Nanobody mutations against a MIP18 family-like domain

A tryptophan on a helix is the landmark of this site on a MIP18 family-like domain-containing protein from Alphaproteobacteria. Small residues surround it, and an acidic strand runs nearby.

Target sequence: MTEQAPPLEGTPLIAPSSTEHPLYDSVVEACRSVYDPEIPVNIYDLGLVYTIRIDDEGAVDVTMTLTAPGCPVAGEMPGWVAAAIEPLPGVKQVDVDLTWEPQWGMEMMSDEARLELGFM

Starting nanobody: QVQLQESGGGLVQAGGSLRLSCAASGNILDFFLVGWYRQAPGKEREFVASILRNGMLLYADSVKGRFTISRDNAKNTVYLQMNSLKPEDTAVYYCAVGKVESGVRYTLEYYWGQGTQVTVSS

Co-folded model of the target and the binder:
């Protein structure tokens, strides 16, 4: 099914996510609880989460980016994501990797986020 | 090396309240987060609440609206106010602090207190 929005987590431009894992939806909701310190949108709807991988033992690996390199407050966001996921029932370990490829752009936001921020 | 001392546990009737305290051996803002976990007999340790260095609050669904985590940075102490207690809240409550390994990969490492018993009678 093709979405009208720009590419999101787990699309062909990004490594695949474990979308059929029983914990996947819970991990996504945990990511939605984390907000960018400067943009009042959760980081999942901002398109900052690139990949969510979950193995059969409950180890979670998240790959994410920031809106811009060099924001000093935003440098803690991967830790905020880890802290939001780690306590979920069934999760045994969380690692969050920070990446700059692909470089984030505003086109990665969901349609809902773009509407909320007034870009549509 | 970090030292954690819990206090405030005890026996309380259902519907009652308790306030747990946890004193840390250093500046609590040096830790990425502080929080509470609990373990009932025969069950795995489960998350209760945490407060991150940046002020972000996390609660388990089972305690939302009843429990409140807070911290006093001057006293290096974190608190858990537990209201409307239920028999299923009976557990050993553990204070925890988390540190983050910095770099490209972010991983939380937890350090635990010895625990304090909370017993809620019906």
């Amino acid at each position: 099914m093709t979405e009208q929005a720009p590419p999101l987590e787990g699309t062909p431009l990004i490594a695949p996510s474990s979308t059929e894992h029983p914990l996947y939806d819970s991990v996504v909701e945990a990511c939605r609880s984390v907000y960018d310190p400067e943009i009042p949108v959760n980081i999942y709807d901002l398109g900052l989460v690139y990949t969510i991988r979950i193995d059969d033992e409950g180890a979670v690996d998240v790959t994410m980016t920031l809106t811009a390199p060099g924001c000093p407050v935003a440098g803690e966001m991967p830790g905020w994501v880890a802290a939001a996921i780690e306590p979920l029932p069934g999760v045994k370990q969380v690692d969050v990797d920070l990446t700059w490829e692909p470089q984030w752009g505003m086109e990665m936001m969901s349609d809902e986020a773009r509407l909320e921020l007034g870009f549509m | 090396q970090v030292q954690l001392q819990e206090s405030g546990g005890g026996l309380v009737q259902a519907g009652g309240s308790l306030r747990l305290s946890c004193a840390a051996s250093g500046n609590i803002l040096d830790f990425f987060l502080v929080g509470w976990y609990r373990q009932a007999p025969g069950k795995e340790r489960e998350f209760v609440a945490s407060i991150l260095r940046n002020g972000m609050l996390l609660y388990a669904d089972s305690v939302k609206g009843r429990f409140t985590i807070s911290r006093d940075n001057a006293k290096n102490t974190v608190y858990l106010q537990m209201n409307s207690l239920k028999p299923e809240d009976t557990a050993v409550y553990y204070c925890a602090v988390g540190k983050v390994e910095s770099g490209v990969r972010y991983t939380l490492e937890y350090y635990w207190g010895q625990g304090t018993q909370v017993t809620v009678s019906s």

All structures and binding effects were computed, not measured. Numbering is sequential along each chain, not by an antibody scheme. Every mutation was made in the binder, on the best design so far, called the parent sequence.

Round 1. N54I/M56V/R105M likely disfavored complex formation strongly, and no reliable pose emerged. In CDR2, Asn54 had rested on target Trp80, which Met56 only grazed. In CDR3, Arg105 had formed salt bridges with target Asp61, Asp95 and Asp97. Methionine cannot balance those charges, a plausible cost, though the CDR2 changes may have contributed.

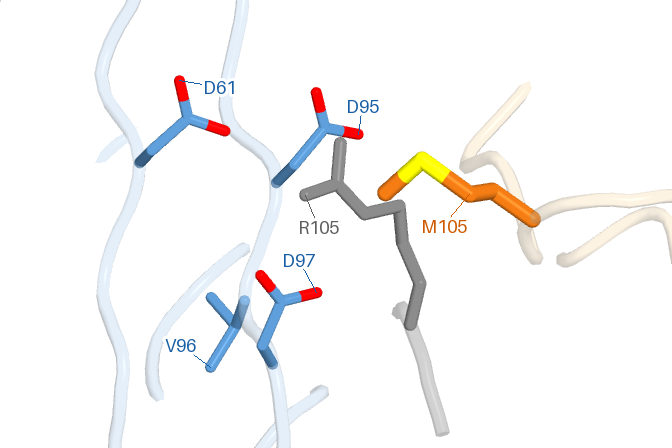
R105M overlaid on the parent pose near target Asp61, Asp95 and Asp97, with the old side chain gray, the new one orange and target residues blue. Throughout, dashed lines are the polar contacts of just the one model drawn; the discussion ignores those that don't recur across predictions.

Round 2. F32W/N54A/L58A was predicted to weaken binding sharply, leaving the pose uncertain. Phe32 of CDR1 had lain against target Glu76, Gly79 and Trp80. Tryptophan may have crowded that spot, while the alanines removed side chains that had covered target Trp80, Ala83 and Ala84.

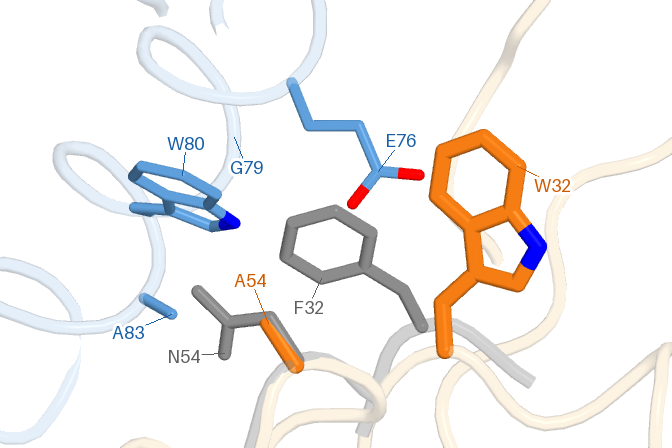
F32W and N54A overlaid on the parent pose near target Glu76, Gly79, Trp80 and Ala83.

Round 3. With L58F/Y110F, the binder likely ranked above the parent sequence. Phe58 kept the leucine's contacts with target Ala83 and Ala84, perhaps covering their methyl groups more fully, and binder Met56 settled against target Trp80. In CDR3, Phe110 still leaned on target Glu86 but lacked the tyrosine's hydrogen bond, which therefore seemed dispensable. Both mutations were carried forward.

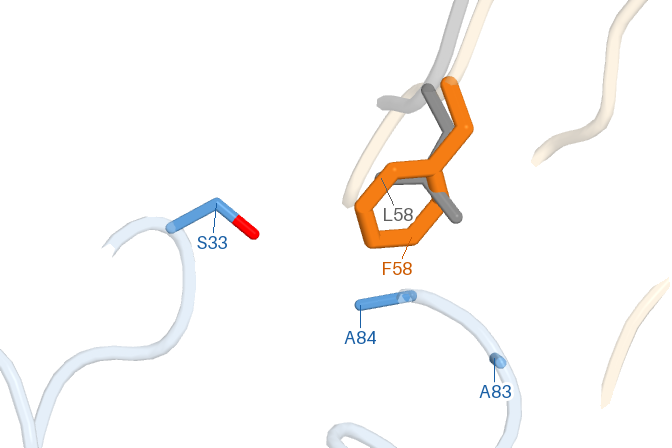
L58F beside target Ser33, Ala83 and Ala84.

Round 4. In silico, the affinity of the V100L/R105K/T107S variant improved over the parent sequence. In CDR3, Leu100 reached target Gly79, where valine had made no steady contact. Lys105 kept the salt bridge to target Asp61 and lay against Asp95 and Asp97, while Ser107 lost the threonine's hydrogen bond to Asp95. Binder Val104 and Tyr106 also lost hydrogen bonds to the backbone of target Leu98 and Gly75, respectively, and binder Leu108 left target Glu86. New nonpolar packing may have outweighed these losses, but no mutation was tested alone. This became the parent sequence.

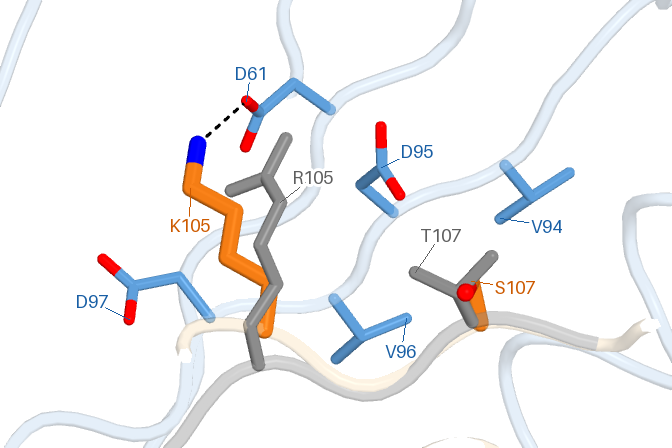
R105K and T107S beside target Asp61, Val94, Asp95 and Asp97.

Round 5. The binder with K105A/F110A was predicted to underperform the parent sequence badly and had no dependable pose. The alanines removed both the charge facing target Asp61 and the ring against target Glu86. Either loss could have mattered.

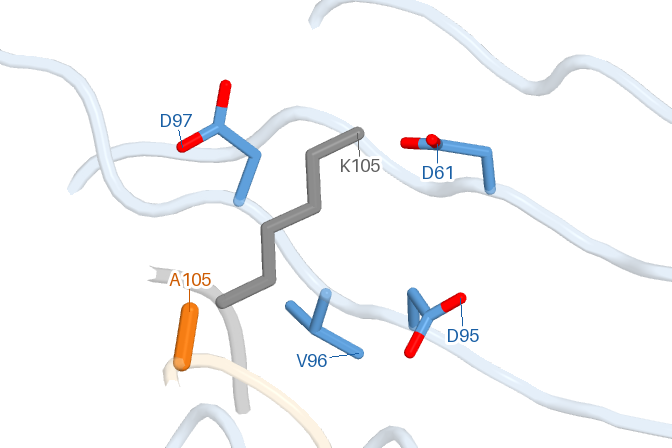
K105A overlaid on the parent pose near target Asp61, Asp95 and Asp97.

Round 6. G98A/V104R/Y106I likely left complex formation about the same. In CDR3, Ala98 made no steady contact, and Arg104 merely brushed target Asp97, as valine had. Ile106 lost the tyrosine's contact with target Leu98 but kept Pro78 and the backbone hydrogen bond to Val96. Added packing of binder Lys105 on target Asp61 and binder Leu108 on target Glu86 may have compensated. The parent sequence stood.

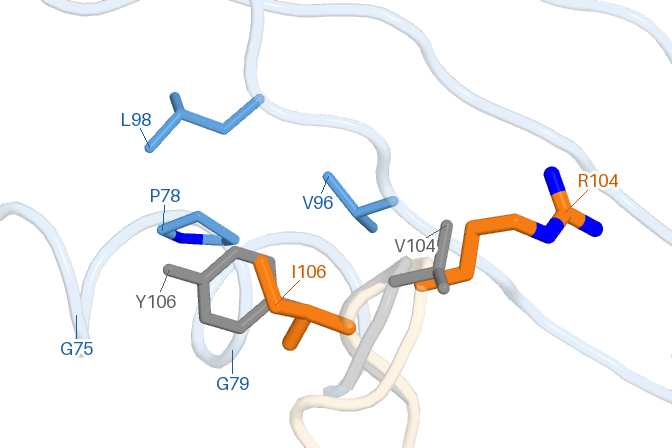
Y106I and V104R with target Pro78, Val96 and Leu98.

Round 7. F32Y/K105G was predicted to weaken binding greatly, and the pose was unresolved. Tyrosine added a hydroxyl to the ring that had sat against target Glu76, Gly79 and Trp80. Glycine removed the salt bridge to target Asp61 and may have made CDR3 more flexible.

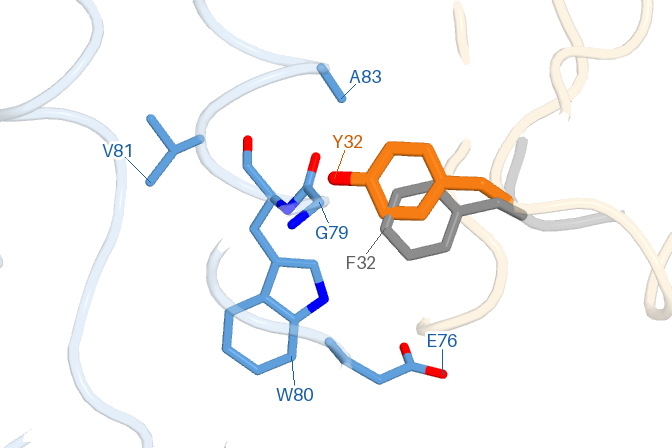
F32Y overlaid on the parent pose near target Glu76, Gly79 and Trp80.

Round 8. With V34M/Y106I, the binder likely ranked below the parent sequence. Neither valine nor methionine at CDR1 position 34 steadily touched the target. As in round 6, Ile106 lost target Leu98 and binder Lys105 gained packing on target Asp61. Since that round was neutral, Met34 may have disturbed the nanobody internally, or the earlier companion mutations may have masked a cost of Ile106. The contacts did not settle this.

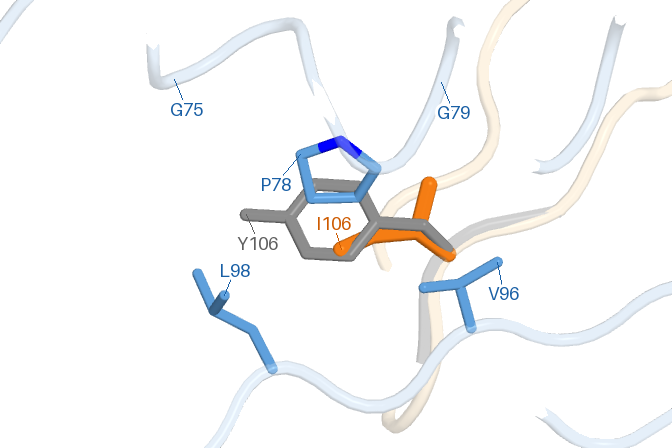
Y106I beside target Pro78, Val96 and Leu98.

Round 9. In silico, the F32E/Y106R variant's affinity declined steeply, with no trustworthy pose. Both mutations replaced aromatic rings with charges. Glu32 would have faced the like-charged target Glu76, and Arg106 the nonpolar target Pro78 and Leu98, so both were plausible mismatches.

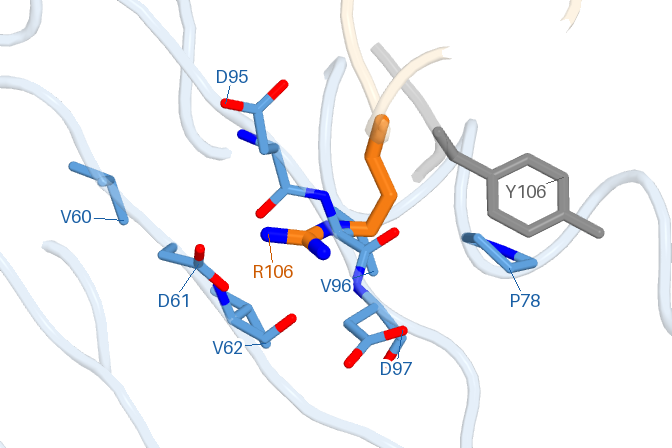
Y106R overlaid on the parent pose near target Asp61, Pro78 and Val96.

Round 10. The binder with F58Y/K105R roughly matched the parent sequence in predicted binding. Tyr58 gained a hydrogen bond to target Ser33 and stayed on Ala84, but lost Ala83. Arg105 kept the salt bridge to target Asp61 and contact with Asp95, but lost Asp97. These looked like even trades, and neither was kept.

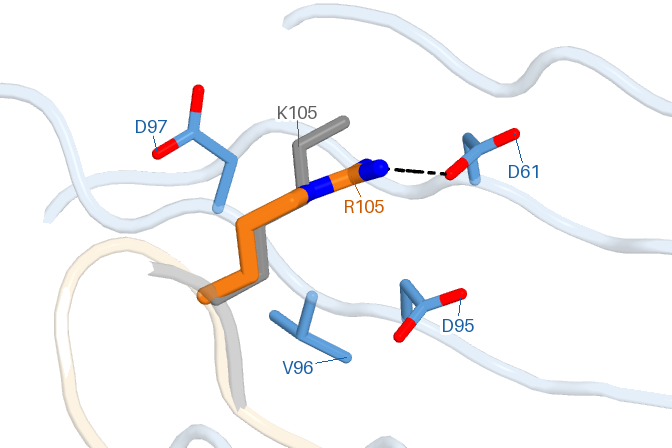
K105R beside target Asp61, Asp95 and Asp97.

Round 11. R53N/N54D/Y106F likely disfavored complex formation. In CDR2, Asn53 lost the arginine's salt bridge to target Glu76, Asp54 scarcely reached target Trp80, and binder Leu52 slipped off that ring too. Phe106 preserved the tyrosine's contacts and added target Gly75. Suspicion thus fell on CDR2, which had become more negative against an acidic target.

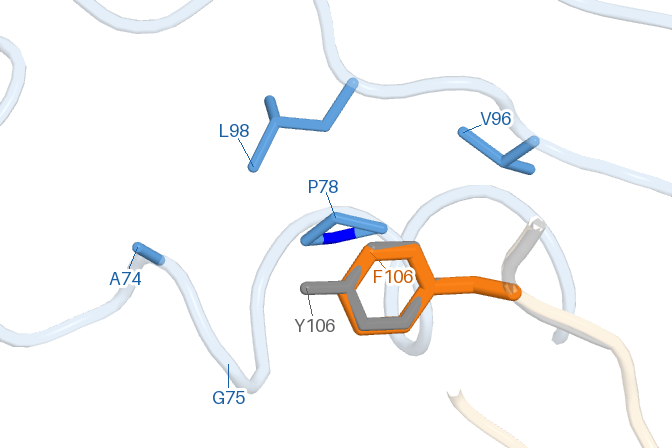
Y106F beside target Gly75, Pro78, Val96 and Leu98.

Round 12. F32I/L33I/L108M was predicted to weaken binding severely, and no convincing pose formed. Isoleucine replaced the flat ring over target Gly79 and Trp80 with a branched side chain. Its CDR1 neighbor Leu33 had only skimmed target Ala83, whereas Leu108 in CDR3 had covered target Ala82 and Ala83. All stayed hydrophobic, suggesting that shape mattered.

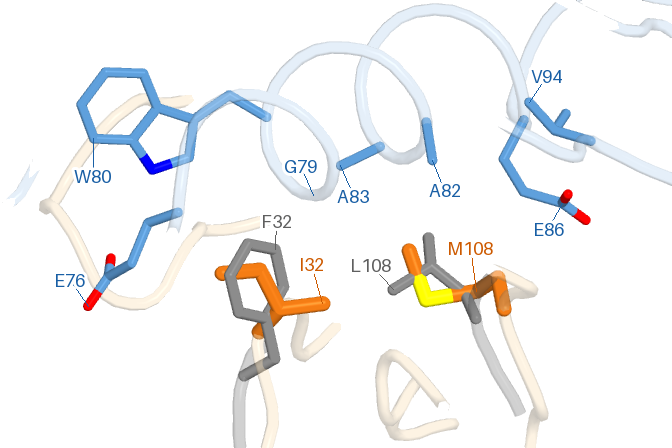
F32I and L108M with target Gly79, Trp80, Ala82 and Ala83.

Round 13. With F58W/Y106P, the binder likely ranked far below the parent sequence, and its placement was uncertain. Tryptophan may have been too bulky over target Ala83 and Ala84. Proline lacks an amide hydrogen and restricts the main chain, so it could have disrupted the backbone pairing with target Val96.

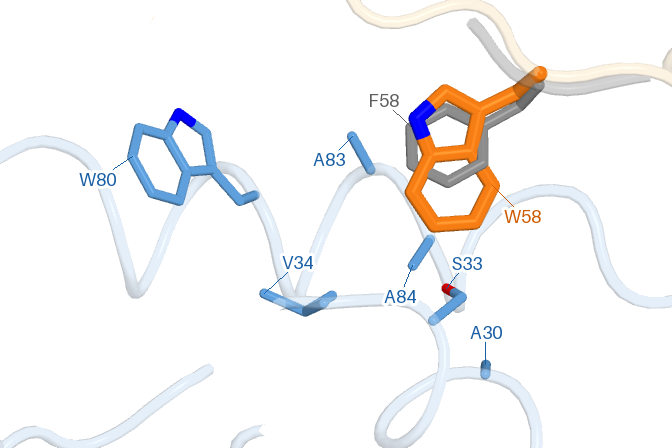
F58W overlaid on the parent pose near target Ser33, Trp80, Ala83 and Ala84.

Round 14. In silico, the L100I/Y106R variant's affinity fell far short of the parent's, without a reliable pose. Isoleucine reshaped the side chain that had touched target Gly79. Arginine again put a charge where tyrosine had met target Pro78 and Leu98, a likely liability, though it was never tested alone.

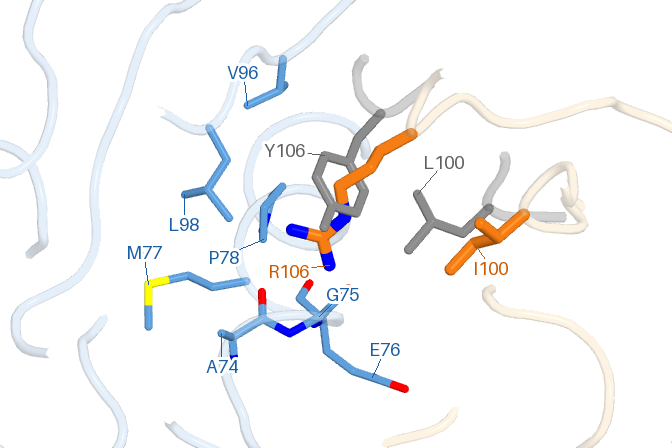
Y106R and L100I overlaid on the parent pose near target Gly75, Pro78, Val96 and Leu98.

Round 15. The binder with L100I/Y106W/L108V was predicted to underperform the parent sequence by a wide margin. Ile100 still touched target Gly79. Trp106 kept target Pro78 and the Val96 backbone bond but traded Leu98 for Glu76 and Gly79. The shorter Val108 hardly reached target Ala82 and Ala83, and framework Tyr37 lost its hydrogen bond to target Glu86, suggesting a looser seat on the helix.

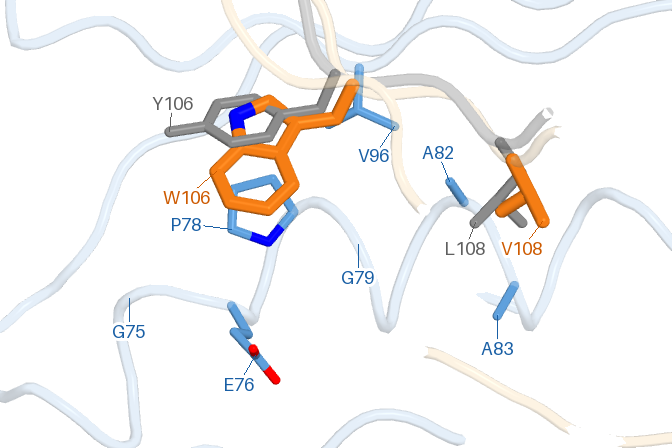
Y106W and L108V with target Glu76, Pro78, Gly79, Ala82 and Ala83.

The best design was that of round 4, carrying L58F/V100L/R105K/T107S/Y110F. Its predicted binding was far better than the starting nanobody's, and its interface was modelled with confidence.

Final sequence: QVQLQESGGGLVQAGGSLRLSCAASGNILDFFLVGWYRQAPGKEREFVASILRNGMLFYADSVKGRFTISRDNAKNTVYLQMNSLKPEDTAVYYCAVGKLESGVKYSLEFYWGQGTQVTVSS

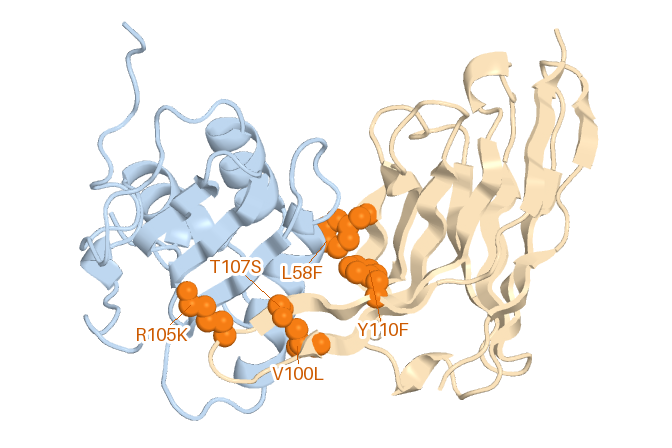
The final complex, with the target pale blue, the binder pale orange and side chains that differ from the start as orange spheres.

For this target, the predictions favored well-fitted nonpolar cover on the helix, with complementary charges around it. On the binder, that meant Phe32 and Leu100 over target Gly79; Leu52, Asn54 and Met56 around target Trp80; and Leu108 and phenylalanine or tyrosine at 58 over the target's alanines. Binder position 106 suited a moderately sized, uncharged side chain against target Pro78, with its backbone free to pair with Val96. The favored charges were lysine or arginine at binder 105 for target Asp61, and binder Arg53 for target Glu76. Framework Tyr37, Glu44 and Phe47 met target Glu86, Lys92 and Pro87, respectively, with binder Phe110 also against Glu86.

The predictions disfavored designs that replaced binder Phe32 or Leu108, removed the positive charge at 53 or 105, put alanine or tryptophan at 58, or put arginine, proline or tryptophan at 106. Because mutations always came in groups, each of these preferences remains an inference.